The target is a bacterial acyl carrier protein.

Target sequence: METLDIIKDILNDKLDIEPEKVTEETTFEDLEIDSLDQVELICELEDRLGIDFGEPEDLKTVGDVIAYTATLK

Starting nanobody, numbered sequentially along the chain: DVQLVESGGGLVQPGGSLRLSCAASGFTVSTTGMGWFRQAPGKEREFIGSILGYSGSTFYAVSEKGRFTISRDNSKNTLYLQMNSLRPEDTAVYYCAAIDYGTYAEYAYWGQGTLVTVSS

Computed backbone of the complex, before any changes:
């Protein structure tokens, strides 16, 4: 699965967000998710990808999460 | 065709400064996550820092904190690395790289590199 598809799955599974609403341009503000929801997304993404994100800040869009993930490989 | 071309490398004295450029074509730097890497002779490629696409937030490797600054000029579709207080240990080939958002969040596109030599 591509990283965007994985993020869509997590958002749908954990937060009941329709995958069709999500693109790399989608902001977390648009999805109305709070900081706790963002932490939950990051934790699940870490588990699925087998990576350690640390404590990233200033991630505003799904695309930012994808780009940050790439720095950790 | 996606292309990344680094330039600005050269010989610089310890304590000096240098600005590297990464001219991009085939995509828009202002919406694409990009990064700078380097590889010294006999060493593994090392992450320097990145800039997140849509937010423009920057993230730096701990060892480079405070000396290097990543920026971009959207009108020139170009990524920059400003390096200050250079040391002989900074001698390496420097690469820029860009993410393809349709992949496993990997840097999919790489430049050919530009050599930076720090020596008196």
């Amino acid at each position: 699965m591509e990283t965007l598809d994985i993020i869509k799955d997590i958002l749908n599974d954990k937060l009941d967000i329709e995958p069709e609403k999500v693109t790399e341009e989608t902001t977390f503000e648009d999805l109305e998710i709070d900081s706790l929801d963002q932490v939950e997304l990051i934790c699940e993404l870490e588990d699925r990808l087998g990576i350690d994100f640390g404590e990233p800040e200033d991630l505003k869009t799904v695309g930012d999460v994808i780009a940050y993930t790439a720095t950790l490989k | 065709d996606v292309q990344l071309v680094e330039s600005g490398g050269g010989l610089v004295q310890p304590g000096g400064s240098l600005r590297l450029s990464c001219a991009a074509s085939g995509f828009t730097v202002s919406t694409t996550g990009m990064g700078w890497f380097r590889q010294a002779p006999g060493k593994e490629r090392e992450f320097i820092g990145s800039i997140l696409g849509y937010s423009g937030s920057t993230f730096y490797a701990v060892s480079e904190k405070g000396r290097f600054t990543i920026s971009r000029d959207n009108s020139k579709n170009t990524l920059y690395l400003q390096m200050n207080s250079l040391r002989p240990e900074d001698t390496a080939v420097y690469y820029c790289a860009a993410i393809d958002y349709g992949t496993y969040a990997e840097y999919a596109y790489w430049g050919q590199g530009t050599l930076v030599t720090v020596s008196s």

All structures and binding outcomes here come from computed models of the complex, and none is measured.

Q: Y107, in the nanobody's CDR3, has no reliable contacts because the starting design lacks a well-defined position on the target. What does removing its hydroxyl with Y107->F do?

A: Predicted affinity decreases, and tyrosine stays. The variant cannot be placed reliably either, so the comparison is uncertain and no contact explains it.

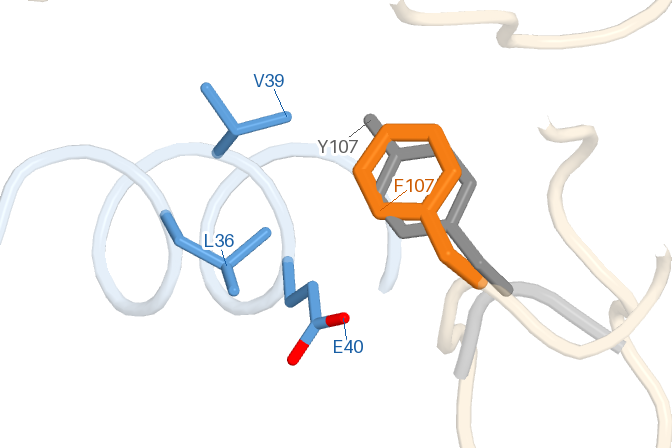
Y107->F near target L36, V39 and E40, with the old binder laid onto the new pose (old side chain gray, new one orange, target residues blue). In every panel, a dashed line is a polar contact in that particular model; the discussion ignores those that don't recur across predictions.

Q: G102 and A105, also in CDR3, likewise have no dependable partners. What happens with G102->H and A105->G together?

A: The modelled interaction gets stronger, and this variant becomes the parent sequence. H102 grazes target E2, L4 and E24, while G105 lightly touches target T3, I66, A70 and K73. Histidine may offer a hydrogen bond donor to the nearby glutamates, but this pairing cannot tell us which mutation helps.

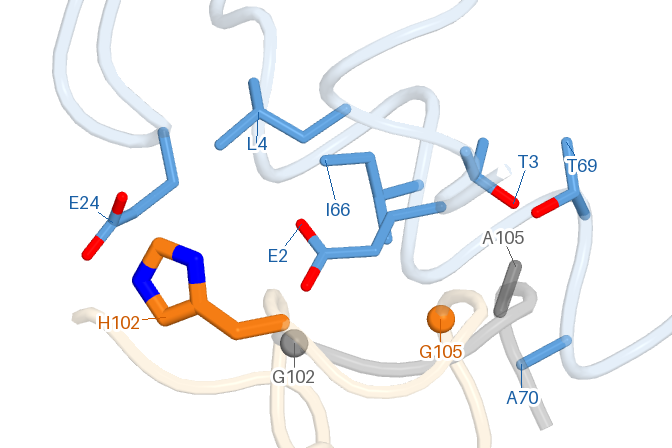
G102->H and A105->G among target E2, T3, L4, E24, I66 and A70.

Q: T103 in CDR3 only brushes target E2. How does T103->V, which swaps a hydroxyl for a methyl, fare?

A: The mutation is predicted to be neutral and is not kept. Valine makes the same faint contact with E2, suggesting that the hydroxyl contributes little.

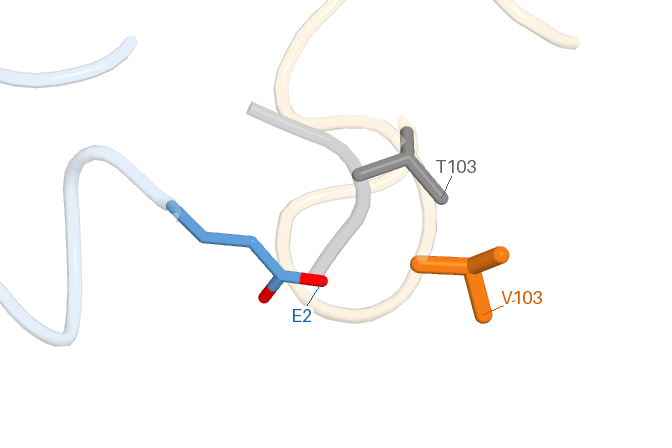
T103->V beside target E2.

Q: In CDR3, Y101 rests against target E24, G63 and I66, while G105 skims target T3, I66, A70 and K73. What comes of combining Y101->H and G105->F?

A: Predicted affinity decreases sharply, so both are dropped. The model no longer settles on a position for the nanobody. Histidine may cover the tyrosine's patch poorly, or phenylalanine may be too bulky so close to the target, and the two effects cannot be separated here.

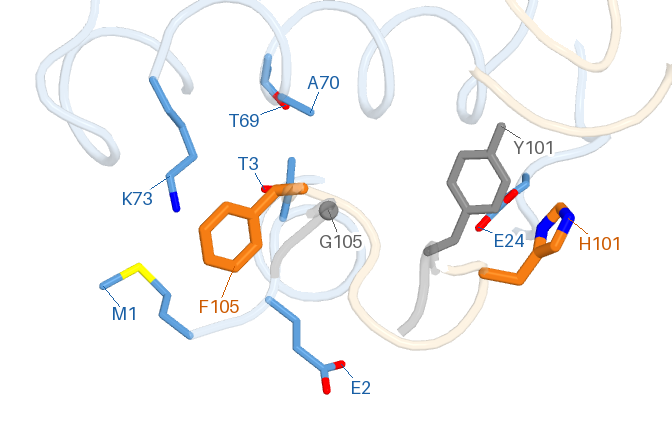
Y101->H and G105->F with target T3, E24, T69, A70 and K73.

Q: L52 in CDR2 lies against A67 and Y68 on a target helix. What is the effect of L52->S?

A: This variant is a far poorer predicted binder, and leucine stays. With serine, the arrangement of the complex becomes uncertain. A small polar side chain probably cannot replace leucine's hydrophobic contact with an alanine methyl and a tyrosine ring.

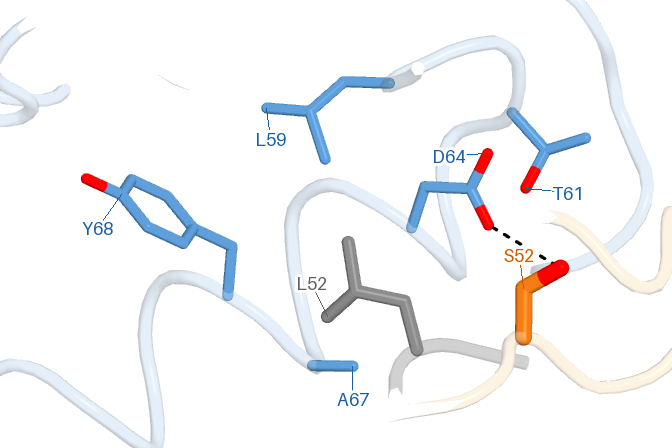
L52->S facing target L59, T61, D64, A67 and Y68.

Q: Back in CDR3, T103 has just its glancing contact with target E2. What if T103->S keeps the hydroxyl and removes the methyl?

A: Predicted affinity is about the same, and the parent sequence keeps threonine. Serine still grazes E2, so the methyl seems dispensable too. Over in CDR2, S57 loses a hydrogen bond to target D58 at no evident cost.

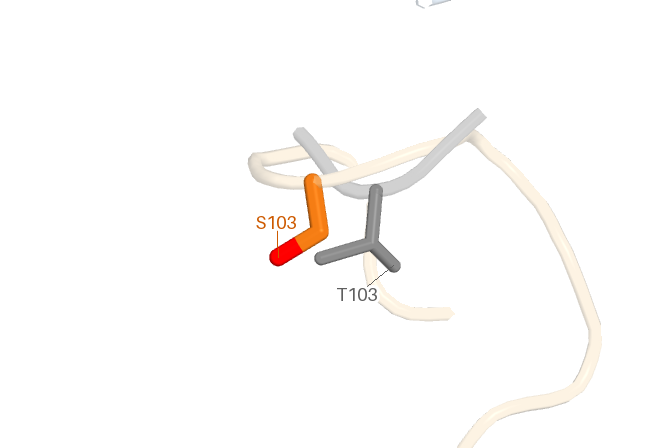
T103->S, with no target residue close enough to be drawn.

Q: Y104 in CDR3 hydrogen-bonds to target T3 through its backbone. What happens when Y104->D replaces the ring with a short acidic side chain?

A: The mutation is predicted to be beneficial and joins the parent sequence. D104 keeps the backbone bond to T3 and adds another to target K73. CDR2 also gains packing, with L52 against target D64 and Y54 against target E24 and G63. Although the target is acidic overall, K73 offers a local positive charge, which may attract the aspartate and help seat both loops.

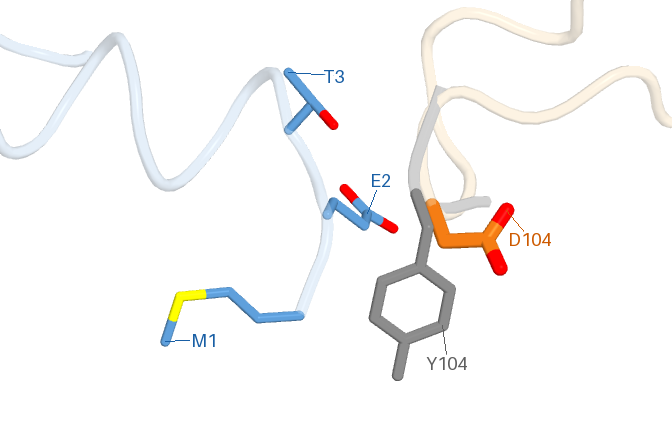
Y104->D next to target M1, E2 and T3.

Q: The nanobody's L52 now contacts target D64, A67 and Y68. How does the longer, more flexible side chain of L52->M compare?

A: The modelled interaction is essentially unchanged, so leucine remains. Methionine keeps those partners and also reaches target L59, while the nanobody's F59 gains packing against target P56 and L59. At target D58, the nanobody's S55 loses its packing and its S57 shifts a hydrogen bond to the backbone. These gains and losses appear to cancel.

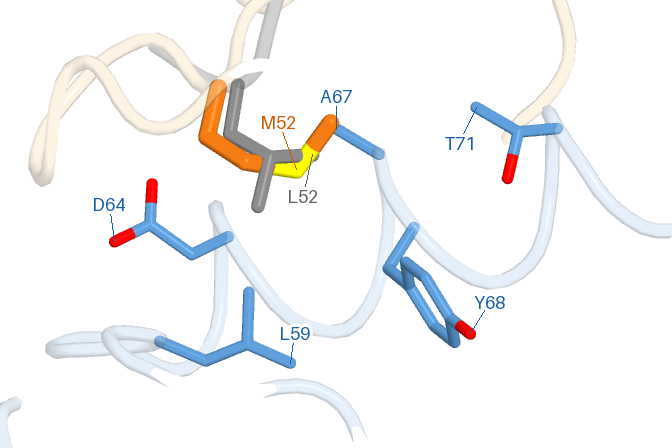
L52->M among target L59, D64, A67, Y68 and T71.

Q: T103 in CDR3 now lightly touches both E2 and T3 of the target. What does a larger hydrophobic residue, T103->L, do there?

A: It is expected to leave affinity about where it was and is not carried forward. Leucine makes the same marginal contacts. Since valine, serine and leucine all behave like threonine, this side chain probably lies at the edge of the interface.

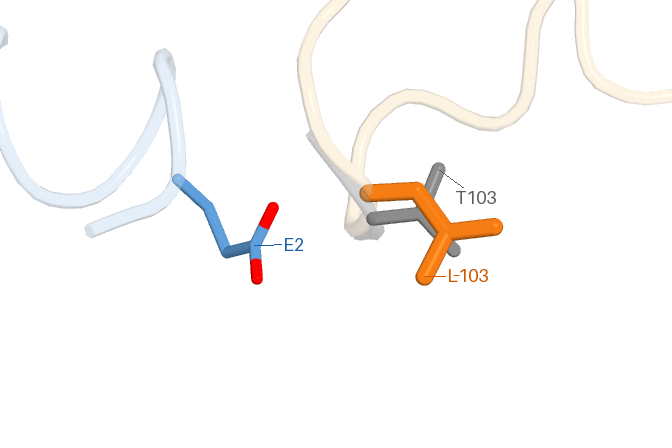
T103->L near target E2.

Q: In the current parent sequence, Y107 of CDR3 sits against target A70. What follows from Y107->Q?

A: The modelled interaction gets much weaker, and the mutation is discarded. No dependable binding geometry emerges. Glutamine can form hydrogen bonds, but it probably lacks the broad, rigid face needed to cover a small alanine on the helix surface.

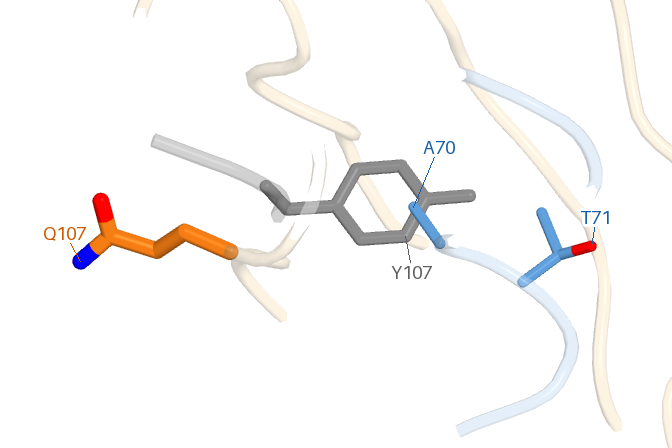
Y107->Q beside target A70 and T71.

Q: S55 in CDR2 nestles against target D58 and K60, hydrogen-bonds to the backbone of D58 and uses its own backbone to bond to target D64. T103 in CDR3 merely brushes target E2 and T3. How does S55->R with T103->Y turn out?

A: The pair is predicted to be strongly deleterious, and neither mutation is kept. The nanobody's placement becomes unreliable. Arginine is the likelier cause, since it replaces a small, closely engaged residue and position 103 has been tolerant. Tyrosine at 103 is not tested alone, however, and could contribute.

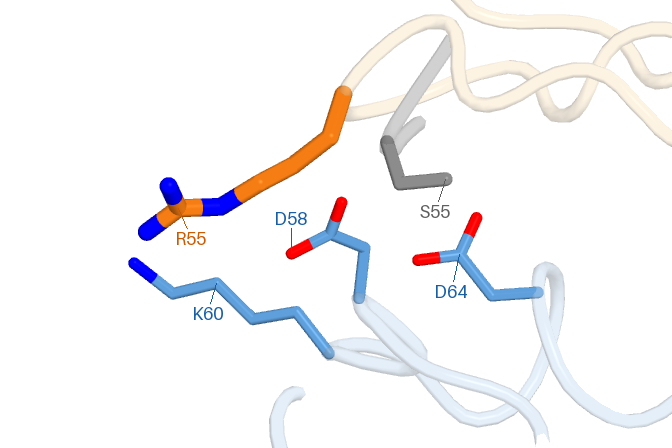
S55->R with target D58, K60 and D64.

Q: In CDR2, G53 grazes target D64. Its neighbor Y54 spreads over target E24, E25, T61 and G63 and bonds to D64 through its backbone. What do G53->A and Y54->P do together?

A: They give a poorer predicted binder, so the parent sequence stands. A53 makes a backbone hydrogen bond to D64, but P54 contacts only T61. The nanobody's S55 also loses its packing against target D58 and its hydrogen bonds to D58 and D64. Proline has neither an aromatic ring nor a backbone NH, which could explain the decline, though either mutation might reshape the loop.

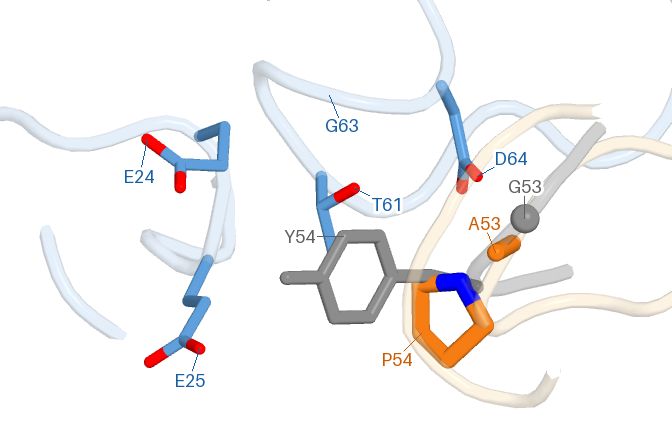
G53->A and Y54->P opposite target E24, E25, T61, G63 and D64.

Q: L52 in CDR2 fits against target D64, A67 and Y68. What if L52->Y puts an aromatic ring there?

A: The mutation is expected to reduce affinity and is left out. Tyrosine touches target L59 and Y68 but gives up D64 and A67. Nearby, the nanobody's Y54 loses contact with target E24 and G63, and its S55 no longer packs against target D58. Unlike flexible methionine, the rigid ring may push CDR2 out of place.

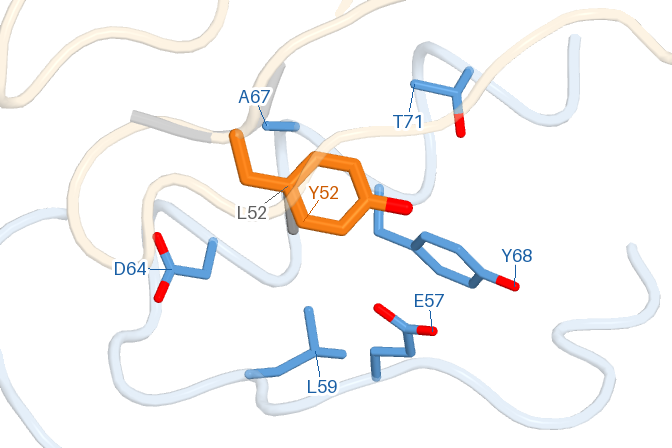
L52->Y with target L59, D64, A67, Y68 and T71.

Q: The nanobody's S55 packs against target D58 and K60 and has hydrogen bonds to target D58 and D64. What does S55->D change?

A: Predicted affinity decreases, and serine stays. Aspartate retains only the backbone bond to D64. The nanobody's Y54 also comes away from target E24 and G63, and its S57 loses the bond to D58. Despite the nearby K60, a carboxylate between two target aspartates is probably repelled, and it may also be too large.

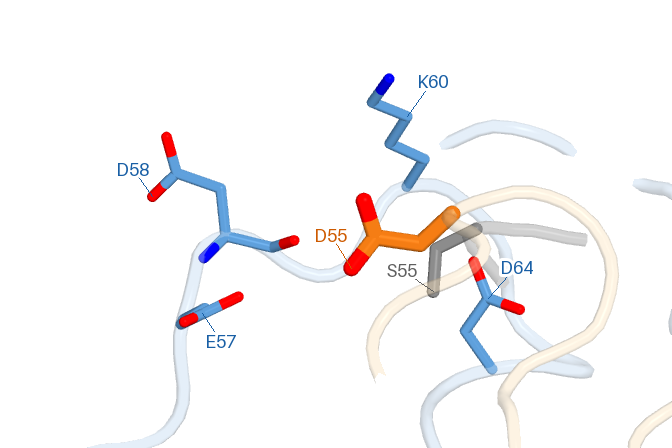
S55->D amid target E57, D58, K60 and D64.

Q: I99, near the start of CDR3, makes only light contact with target I66 and A70. What is the result of trimming one carbon with I99->V?

A: Predicted affinity increases, and valine enters the parent sequence. It grazes target A67 as well as I66 and A70. Further along the loop, the backbone of G105 gains hydrogen bonds to target T3 and to the backbone of A70. Valine's own contacts are slight, so the benefit may come from letting CDR3 settle closer to the helix.

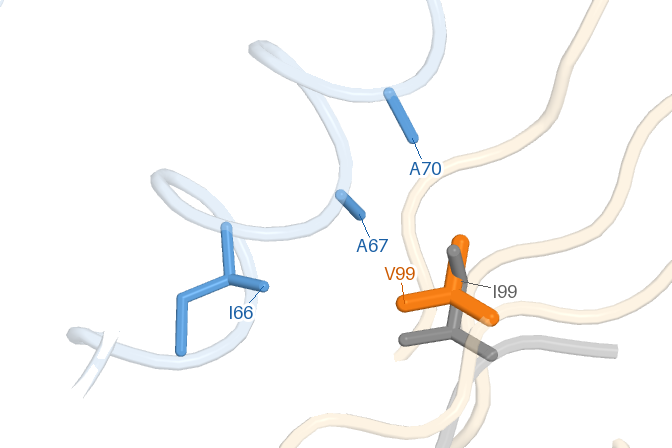
I99->V facing target I66, A67 and A70.

Q: Y101 in CDR3 covers target E24, G63 and I66. How does Y101->S, which keeps a hydroxyl but removes the ring, perform?

A: It is expected to reduce affinity greatly and is not adopted. The model can no longer place the nanobody with confidence. Target G63 has no side chain, so a large ring probably reaches surface there that serine cannot. The earlier variant containing Y101->H is consistent with this reading.

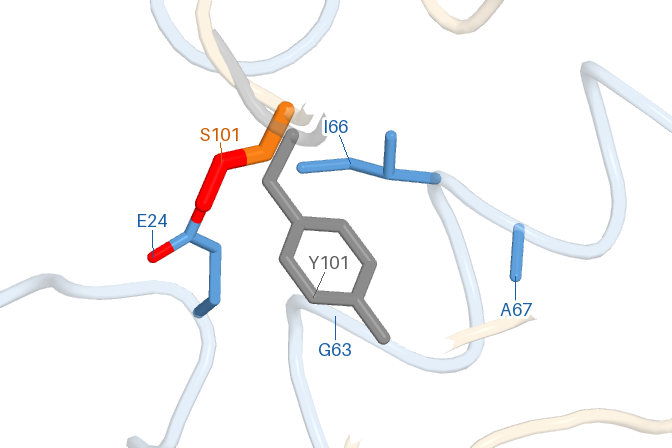
Y101->S near target E24, G63, I66 and A67.

Q: Y107 in CDR3 now both rests on target A70 and hydrogen-bonds to target T71. What happens with Y107->K?

A: The variant is a much poorer predicted binder, so tyrosine is retained. The complex is too uncertain to assign contacts. The target's overall negative charge seems to be of little help, since this particular patch is uncharged. Like glutamine, lysine probably fails to reproduce a flat ring tipped with a hydroxyl.

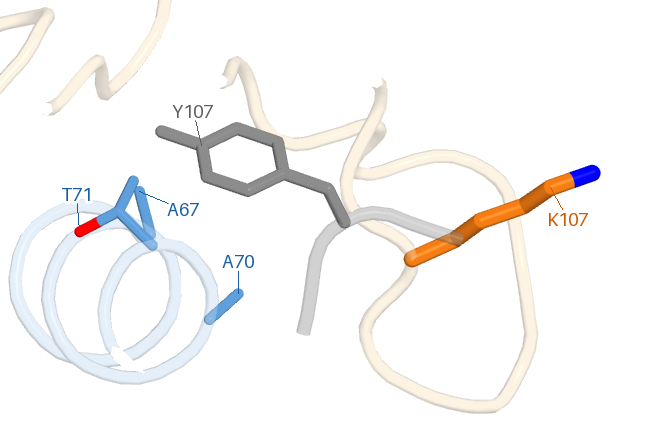
Y107->K beside target A67, A70 and T71.

Q: G105 in CDR3 uses its backbone to hydrogen-bond to target T3 and to the backbone of target A70. What does restoring the starting residue, G105->A, do?

A: The modelled interaction gets stronger, and alanine is kept. It loses the bond to A70 but holds the one to T3 and packs against target T3 and T69. The nanobody's D104 gives up its backbone bond to T3 and gains a salt bridge with target K73, while its Y54 gains packing against target D64. The methyl plausibly fills a small gap and steadies the loop. This hints that G102->H drove the earlier paired gain, although the surrounding sequence has changed since.

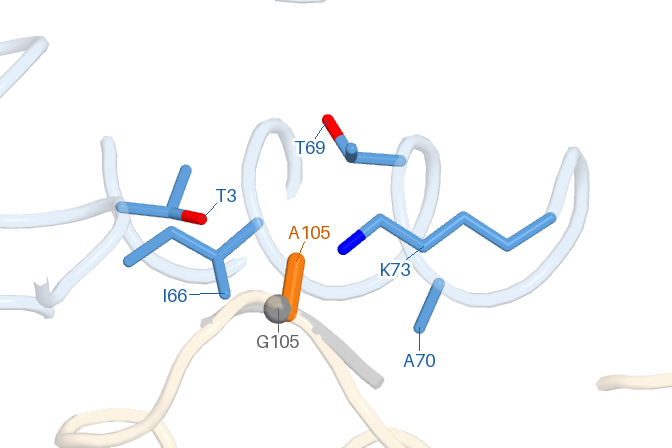
G105->A among target T3, I66, T69, A70 and K73.

That variant is the best of the series. It differs from the start by I99->V, G102->H and Y104->D and is a far better predicted binder, though its modelled interface is only moderately confident.

Final sequence: DVQLVESGGGLVQPGGSLRLSCAASGFTVSTTGMGWFRQAPGKEREFIGSILGYSGSTFYAVSEKGRFTISRDNSKNTLYLQMNSLRPEDTAVYYCAAVDYHTDAEYAYWGQGTLVTVSS

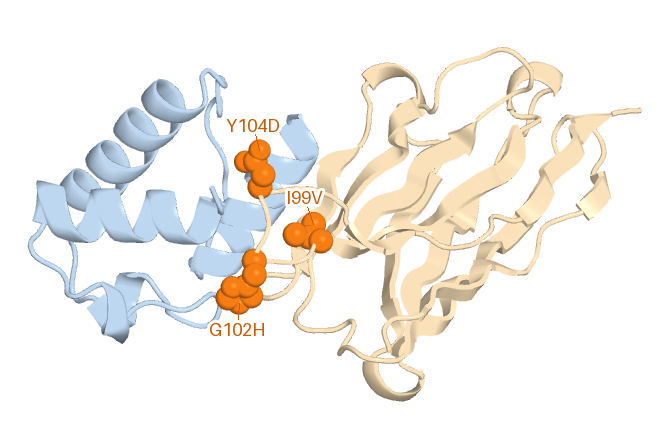
The whole final complex, with the target pale blue, the nanobody pale orange and the side chains that differ from the start as orange spheres.

What this target wants, according to the predictions, is first a close cover for its helix from G63 to T71. The models favor leucine or methionine at nanobody position 52 against target A67 and Y68, and a compact valine at 99 against A67. They favor tyrosine at 101 over target E24, G63 and I66, and at 107 against target A70 and T71. The nanobody's F47, S50 and F59 also contact this helix, but no variant tests them.

Around the helix, the predictions favor matching the local chemistry. In CDR2, that means Y54 lying across target E24, E25, T61, G63 and D64, and a small, neutral serine at 55 beside target D58. In CDR3, it means H102 hydrogen-bonding to target E24, an aspartate at 104 paired with target K73, and a small alanine at 105 against target T3 and T69. Position 103 bonds to T3 through its backbone and tolerates several side chains.

The changes predicted to weaken binding are replacing the tyrosine at 101 or 107, putting a small polar residue or a bulky ring at 52, and placing an acid at 55. Proline at 54, arginine at 55 and phenylalanine at 105 also look unfavorable, although each appears only alongside another mutation.